Researcher: How can a small helical protein cover exposed hydrophobic side chains while also satisfying the serines, arginines and bare backbone around them? That is the problem at this site on L-serine ammonia-lyase from Enterobacterales.

The target sequence is: MISAFDIFKIGIGPSSSHTVGPMNAGKCFIDRLAGSGDLPRTTHIKVDLYGSLSLTGKGHATDSAIMMGLAGNTPQDVNIDSIPAFIQEVAHSSRLPVAGGAHVVDFPVADSILFHTETLARHENGMCITAWNGQMPLLHKTYYSIGGGFIVEEERLWPVARRRKIGAL

The starting minibinder, 76 residues long, is: DAEYFRELLRQIAASDRRLKALLREVKGSRKLSRGERARLARMIRNNLREVATARRVARKSFAEYQARHRALFGPN

Modeller: Every structure and outcome here is a computer prediction, with no binding measurement behind it. Initially, the binder's first helix lies across target Phe150, while its second runs from target Ile12 and Ser16 past Ile146 to Trp158. Each step is compared with the working design, the best so far.

Researcher: What comes of alanine 54 to asparagine, arginine 68 to isoleucine and leucine 72 to tryptophan, all in the second helix?

Modeller: Computed binding goes down, so the start stays. Ala54 sat against target Ile146, Gly147 and Phe150, Arg68 against target Trp158, and Leu72 had no regular partner. Asparagine may fit alanine's snug spot poorly, but the variant cannot be placed reliably.

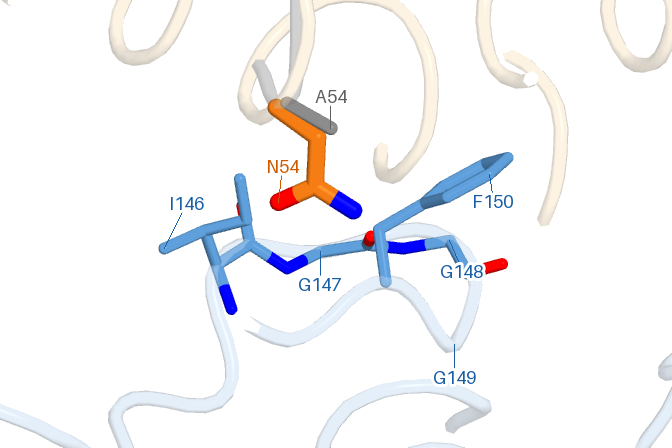
Alanine 54 to asparagine, overlaid on the earlier pose near target Ile146 and Phe150, with the old side chain gray, the new orange and target residues blue. These views use one predicted model apiece and draw its polar contacts as dashes; a bond that most other predictions lack is treated as absent in the text.

Researcher: And methionine 43 to tyrosine, asparagine 47 to tryptophan and glutamate 50 to leucine?

Modeller: The modelled interface deteriorates, leaving no dependable pose. Met43 touched target Ile12 and Gly13, while Asn47 and Glu50 together hydrogen-bonded to target Gly13, Ser15, Ser16, Ser17 and Gly148. Bulky, largely nonpolar replacements probably suit that polar patch badly.

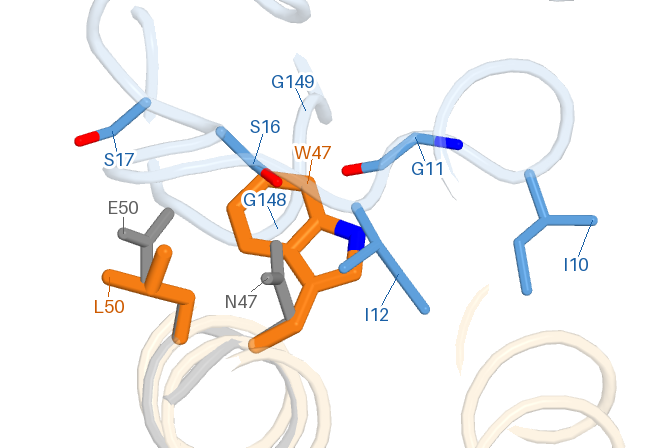
Glutamate 50 to leucine and asparagine 47 to tryptophan, overlaid on the earlier pose near target Ser16, Ser17 and Gly148.

Researcher: What about tyrosine 4 to phenylalanine, lysine 31 to tyrosine and serine 61 to glutamate?

Modeller: That is expected to be a weaker binder. Tyr4 leaned on target Val152 and Arg156, Ser61 grazed target Leu157, and Lys31, in the loop, was free. A charge beside that leucine could be costly, though the new arrangement is uncertain.

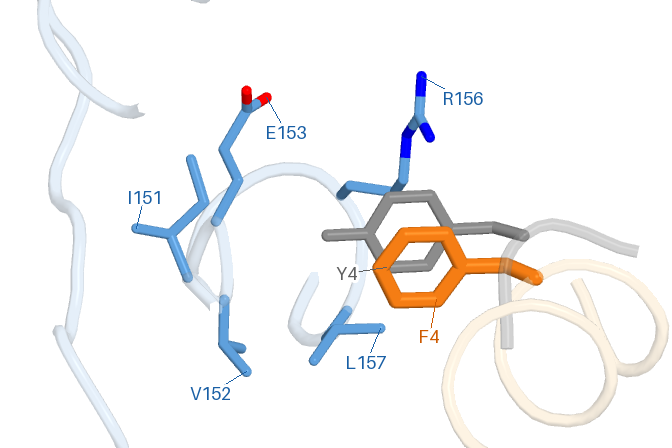
Tyrosine 4 to phenylalanine, beside target Val152 and Arg156.

Researcher: Phenylalanine 5 to isoleucine, leucine 8 to serine and methionine 43 to valine?

Modeller: Computed binding goes down, and no clear placement emerges. Phe5 only brushed target Arg156, but Leu8 covered target Phe150 and Met43 reached target Ile12. Smaller side chains plausibly bury less of that surface.

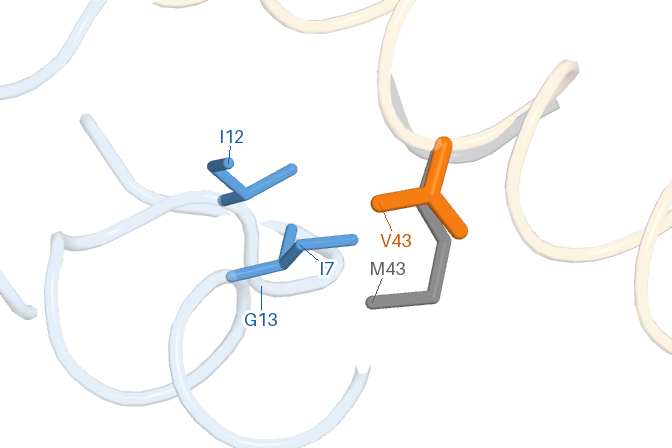
Methionine 43 to valine, near target Ile7, Ile12 and Gly13.

Researcher: How about phenylalanine 5 to histidine with leucine 8 to isoleucine, in the first helix?

Modeller: Computed binding is about level, so neither is kept. His5 hydrogen-bonds to the backbone of target Leu157, and Ile8 meets target Val152 instead of Phe150. Binder Ala54 also leaves that ring, so gains and losses may cancel.

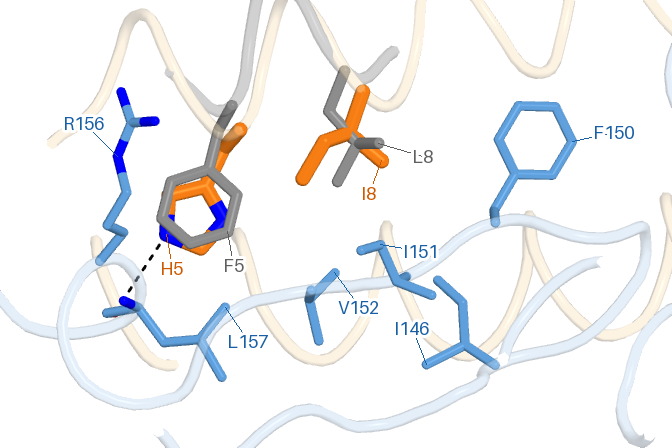
Leucine 8 to isoleucine and phenylalanine 5 to histidine, with target Phe150, Val152 and Leu157.

Researcher: And tyrosine 4 to phenylalanine with leucine 22 to phenylalanine?

Modeller: The modelled interface holds steady, and the start remains the working design. The binder shifts: position 4 keeps target Arg156 but loses Val152, and position 22 keeps target Ile10 but loses Ile7. New contacts with target Leu157 and Pro159 may compensate.

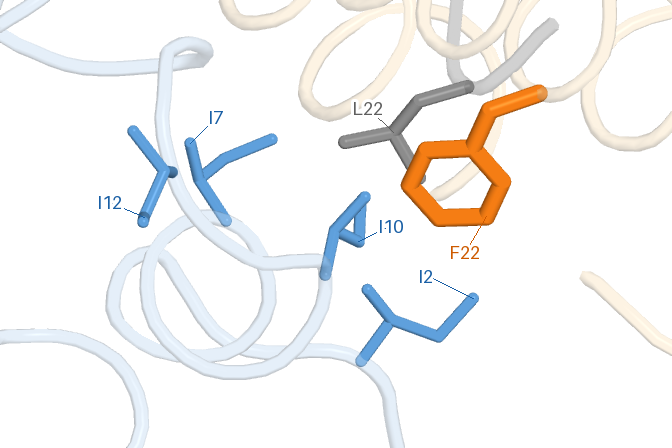
Leucine 22 to phenylalanine, near target Ile7 and Ile10.

Researcher: What follows from tyrosine 4 to asparagine, leucine 8 to alanine and leucine 72 to phenylalanine?

Modeller: A weaker binder is expected, with no trustworthy pose. Shrinking Tyr4 and Leu8 likely uncovers target Val152 and Phe150, while position 72 had no lasting contact to build on.

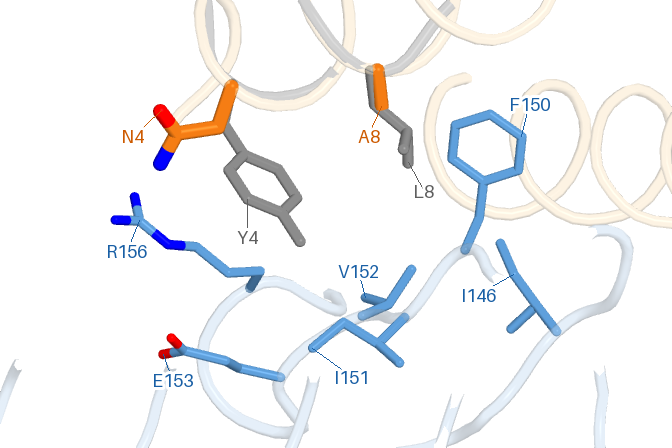
Tyrosine 4 to asparagine and leucine 8 to alanine, overlaid on the earlier pose near target Phe150, Val152 and Arg156.

Researcher: What about serine 61 to phenylalanine and arginine 68 to alanine, in the second helix?

Modeller: The modelled interface improves greatly, and both changes enter the working design. Where serine hardly reached target Leu157, Phe61 nestles against target Arg122, Val152 and Leu157. Position 68 trades target Trp158 for Pro159. The ring probably fills a hydrophobic hollow, though this step cannot separate the two changes.

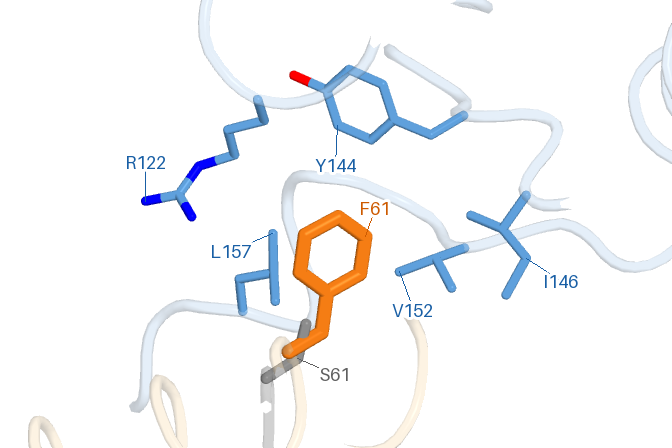
Serine 61 to phenylalanine, among target Arg122, Val152 and Leu157.

Researcher: Leucine 8 to phenylalanine and isoleucine 44 to phenylalanine?

Modeller: Computed binding goes down sharply. Binder Phe8 adds target Ile146, Ile151 and Val152 to the Phe150 contact, and the previously idle position 44 reaches the target's own Phe5 and Phe8. Binder Phe5 loses target Arg156, but the contacts do not explain so large a fall.

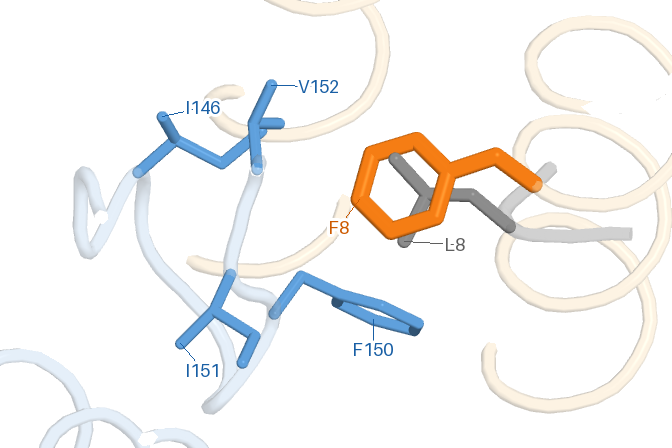
Leucine 8 to phenylalanine, against target Ile146, Phe150 and Val152.

Researcher: And aspartate 1 to glutamate, glutamine 11 to phenylalanine and serine 15 to methionine?

Modeller: The modelled interface deteriorates. Position 1 loses its faint touch on target Arg156. Met15 still meets target Phe150, but Phe11 only skims the ring that glutamine rested on, so larger hydrophobic groups may fit less well here.

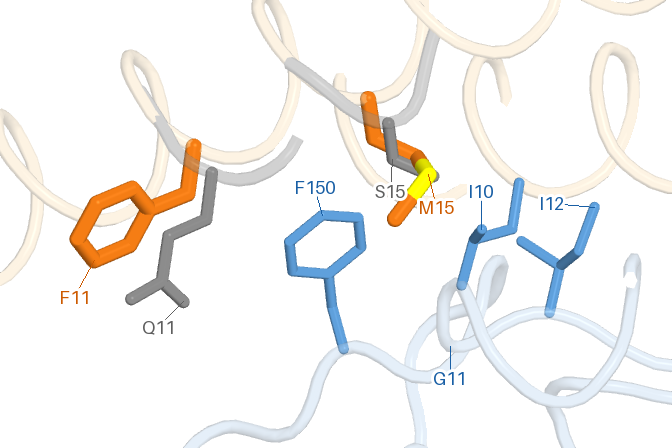
Serine 15 to methionine and glutamine 11 to phenylalanine, near target Ile12 and Phe150.

Researcher: How do methionine 43 to phenylalanine, valine 51 to alanine and phenylalanine 61 to arginine fare?

Modeller: This variant is expected to be a much weaker binder, and its position is unresolved. Met43 and Val51 made little or no contact in the working design, so suspicion falls on placing a positive charge between target Arg122, Val152 and Leu157.

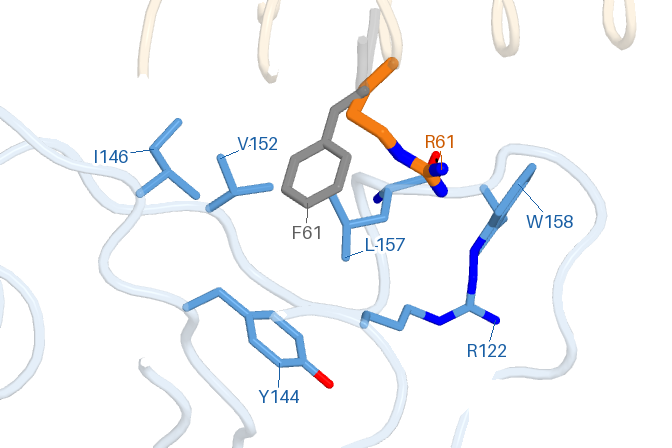
Phenylalanine 61 to arginine, with target Arg122, Val152 and Leu157.

Researcher: What about alanine 41 to lysine, asparagine 47 to glutamate and threonine 53 to alanine?

Modeller: Computed binding goes up, and all three are carried forward. Position 41 still has no partner, Glu47 retains the hydrogen bond to target Ser16, and position 53 still grazes target Ile146. Binder Glu50 moves a hydrogen bond from target Ser16 to Ser17. Such small differences leave the gain unexplained.

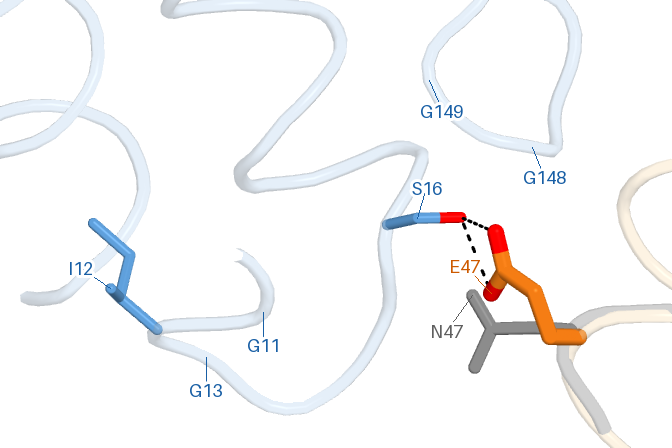
Asparagine 47 to glutamate, near target Gly13 and Ser16.

Researcher: Aspartate 1 to glycine, methionine 43 to glutamine and alanine 68 to arginine?

Modeller: The modelled interface improves, giving a new working design. Gly1 lets go of target Arg156, and Gln43 touches target Phe8 as methionine did. The restored Arg68 keeps target Pro159, adds Trp158 and hydrogen-bonds to the backbone of Leu157. That reach may outweigh repulsion from nearby target Arg122.

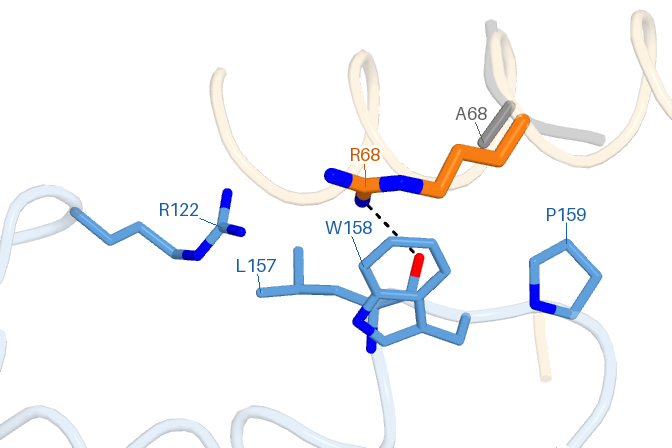
Alanine 68 to arginine, beside target Arg122, Leu157, Trp158 and Pro159.

Researcher: And glutamate 50 to aspartate, phenylalanine 61 to valine and glutamate 64 to glutamine?

Modeller: Computed binding goes down. The shorter Asp50 loses the hydrogen bond to target Gly148. Val61 keeps target Val152 and Leu157 but misses Arg122, His123 and Tyr144. Gln64 turns a salt bridge with target Arg122 into a hydrogen bond. Any of these could contribute.

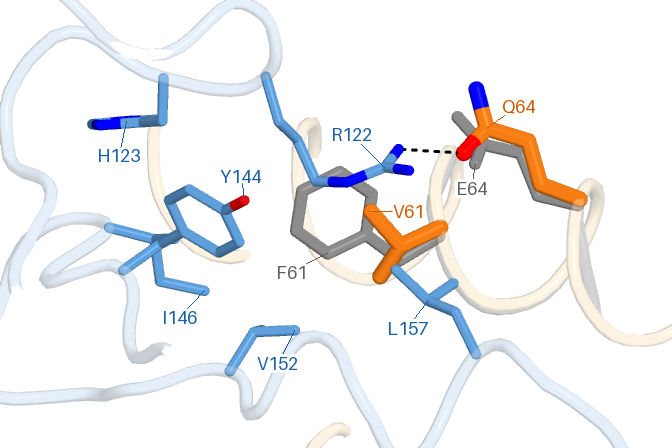
Phenylalanine 61 to valine and glutamate 64 to glutamine, near target Arg122, Tyr144 and Leu157.

Researcher: What happens with phenylalanine 61 to histidine and phenylalanine 73 to asparagine?

Modeller: The modelled interface deteriorates severely. His61 retains only target Leu157, binder Glu64 loses its salt bridge, and position 73 gives up light contact with target Pro159 and Val160. A smaller, polar ring seems a poor substitute at 61.

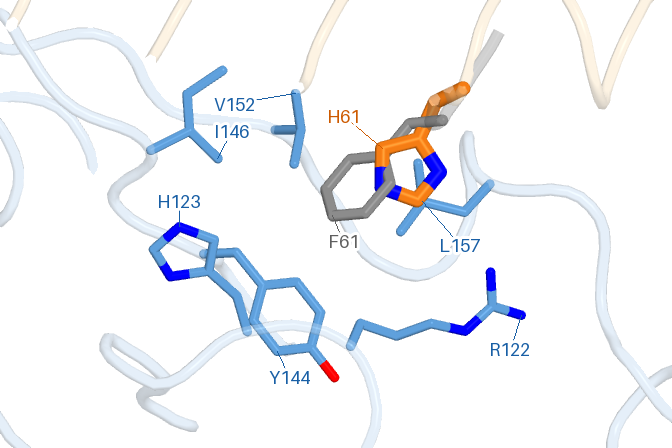
Phenylalanine 61 to histidine, among target Arg122, Tyr144, Val152 and Leu157.

Researcher: Alanine 53 to glutamate and leucine 72 to isoleucine?

Modeller: Computed binding is essentially unchanged, and neither is adopted. Position 53 still skims target Ile146, and Ile72 meets target Pro159 as leucine did, suggesting some tolerance at both.

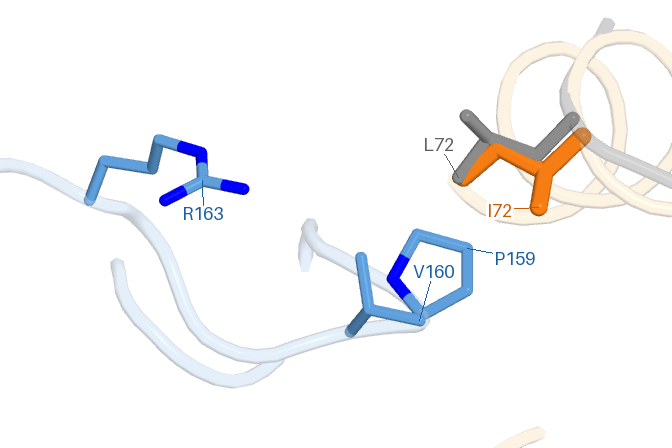
Leucine 72 to isoleucine, near target Pro159 and Val160.

Researcher: How about glutamate 25 to aspartate with alanine 54 to phenylalanine?

Modeller: A far weaker binder is expected. Asp25 loses marginal contact with target Met1 and Ile2. Phe54 touches alanine's old neighbours plus target Gly148, but the binder shifts and the backbone hydrogen bond to target Ile146 disappears, as do the bonds from Glu47 and Glu50 to target Ser16 and Gly148. The ring probably wedges the helix away.

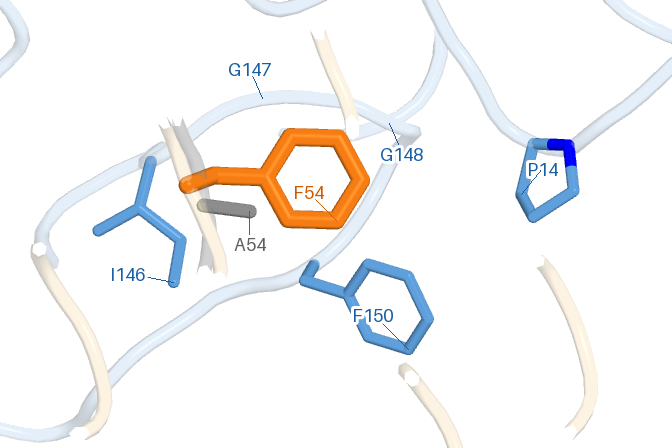
Alanine 54 to phenylalanine, against target Ile146, Gly147, Gly148 and Phe150.

Researcher: And arginine 30 to aspartate, arginine 68 to lysine and histidine 69 to glutamate?

Modeller: Computed binding barely moves, so the working design stands. Position 30, in the loop, stays out of contact, and Glu69 loosens histidine's hold on target Pro159. Lys68 reproduces arginine's contacts, so either long, basic side chain appears to serve.

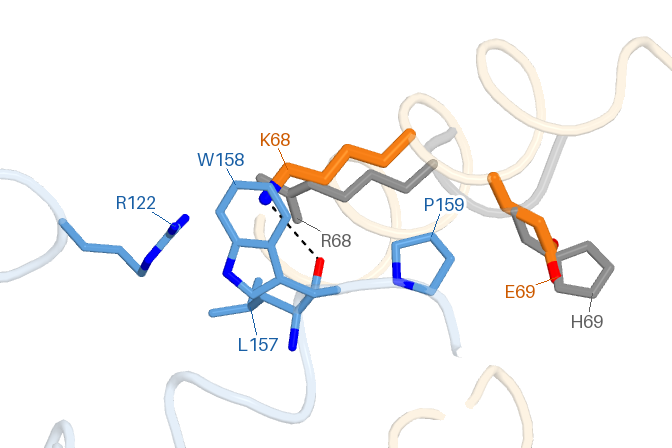
Arginine 68 to lysine and histidine 69 to glutamate, near target Leu157, Trp158 and Pro159.

Researcher: Which design is best overall?

Modeller: The one carrying Gly1, Lys41, Gln43, Glu47, Ala53 and Phe61, with Arg68 restored. It is expected to be a much stronger binder than the start, and its interface is predicted with confidence.

Its sequence is: GAEYFRELLRQIAASDRRLKALLREVKGSRKLSRGERARLKRQIRNELREVAAARRVARKFFAEYQARHRALFGPN

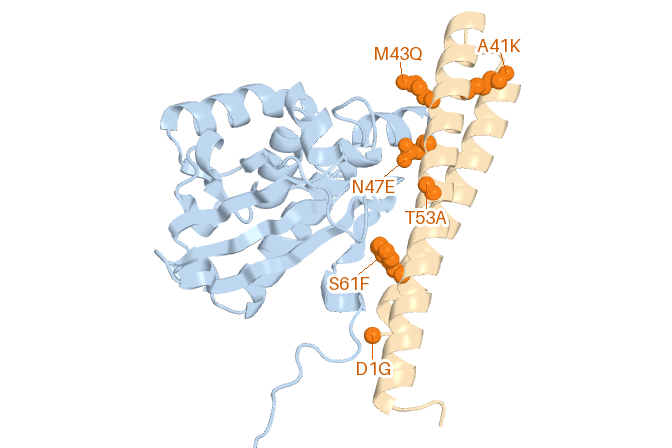
The whole final complex, with the target pale blue, the binder pale orange and side chains that differ from the start as orange spheres.

Researcher: So what does this target want from a binder?

Modeller: The predictions favor phenylalanine at binder position 61, among target Arg122, His123, Tyr144, Val152 and Leu157, and a small alanine at 54, close to target Ile146 and Gly147. They favor glutamates at 47, 50 and 64 to reach target Ser16, Gly148 and Arg122 respectively, and arginine or lysine at 68 along target Trp158 and Pro159. On the first helix, they prefer an aromatic residue at 4 and leucine or isoleucine at 8, with Gln11, Ile12 and Ser15 around target Phe150.

Because the changes came in groups, these preferences are inferences. The predictions argue against bulk at 54, hydrophobic replacements at 47 and 50, small or polar residues at 61, and either a tiny or an aromatic side chain at 8, even when the ring touches more of the target.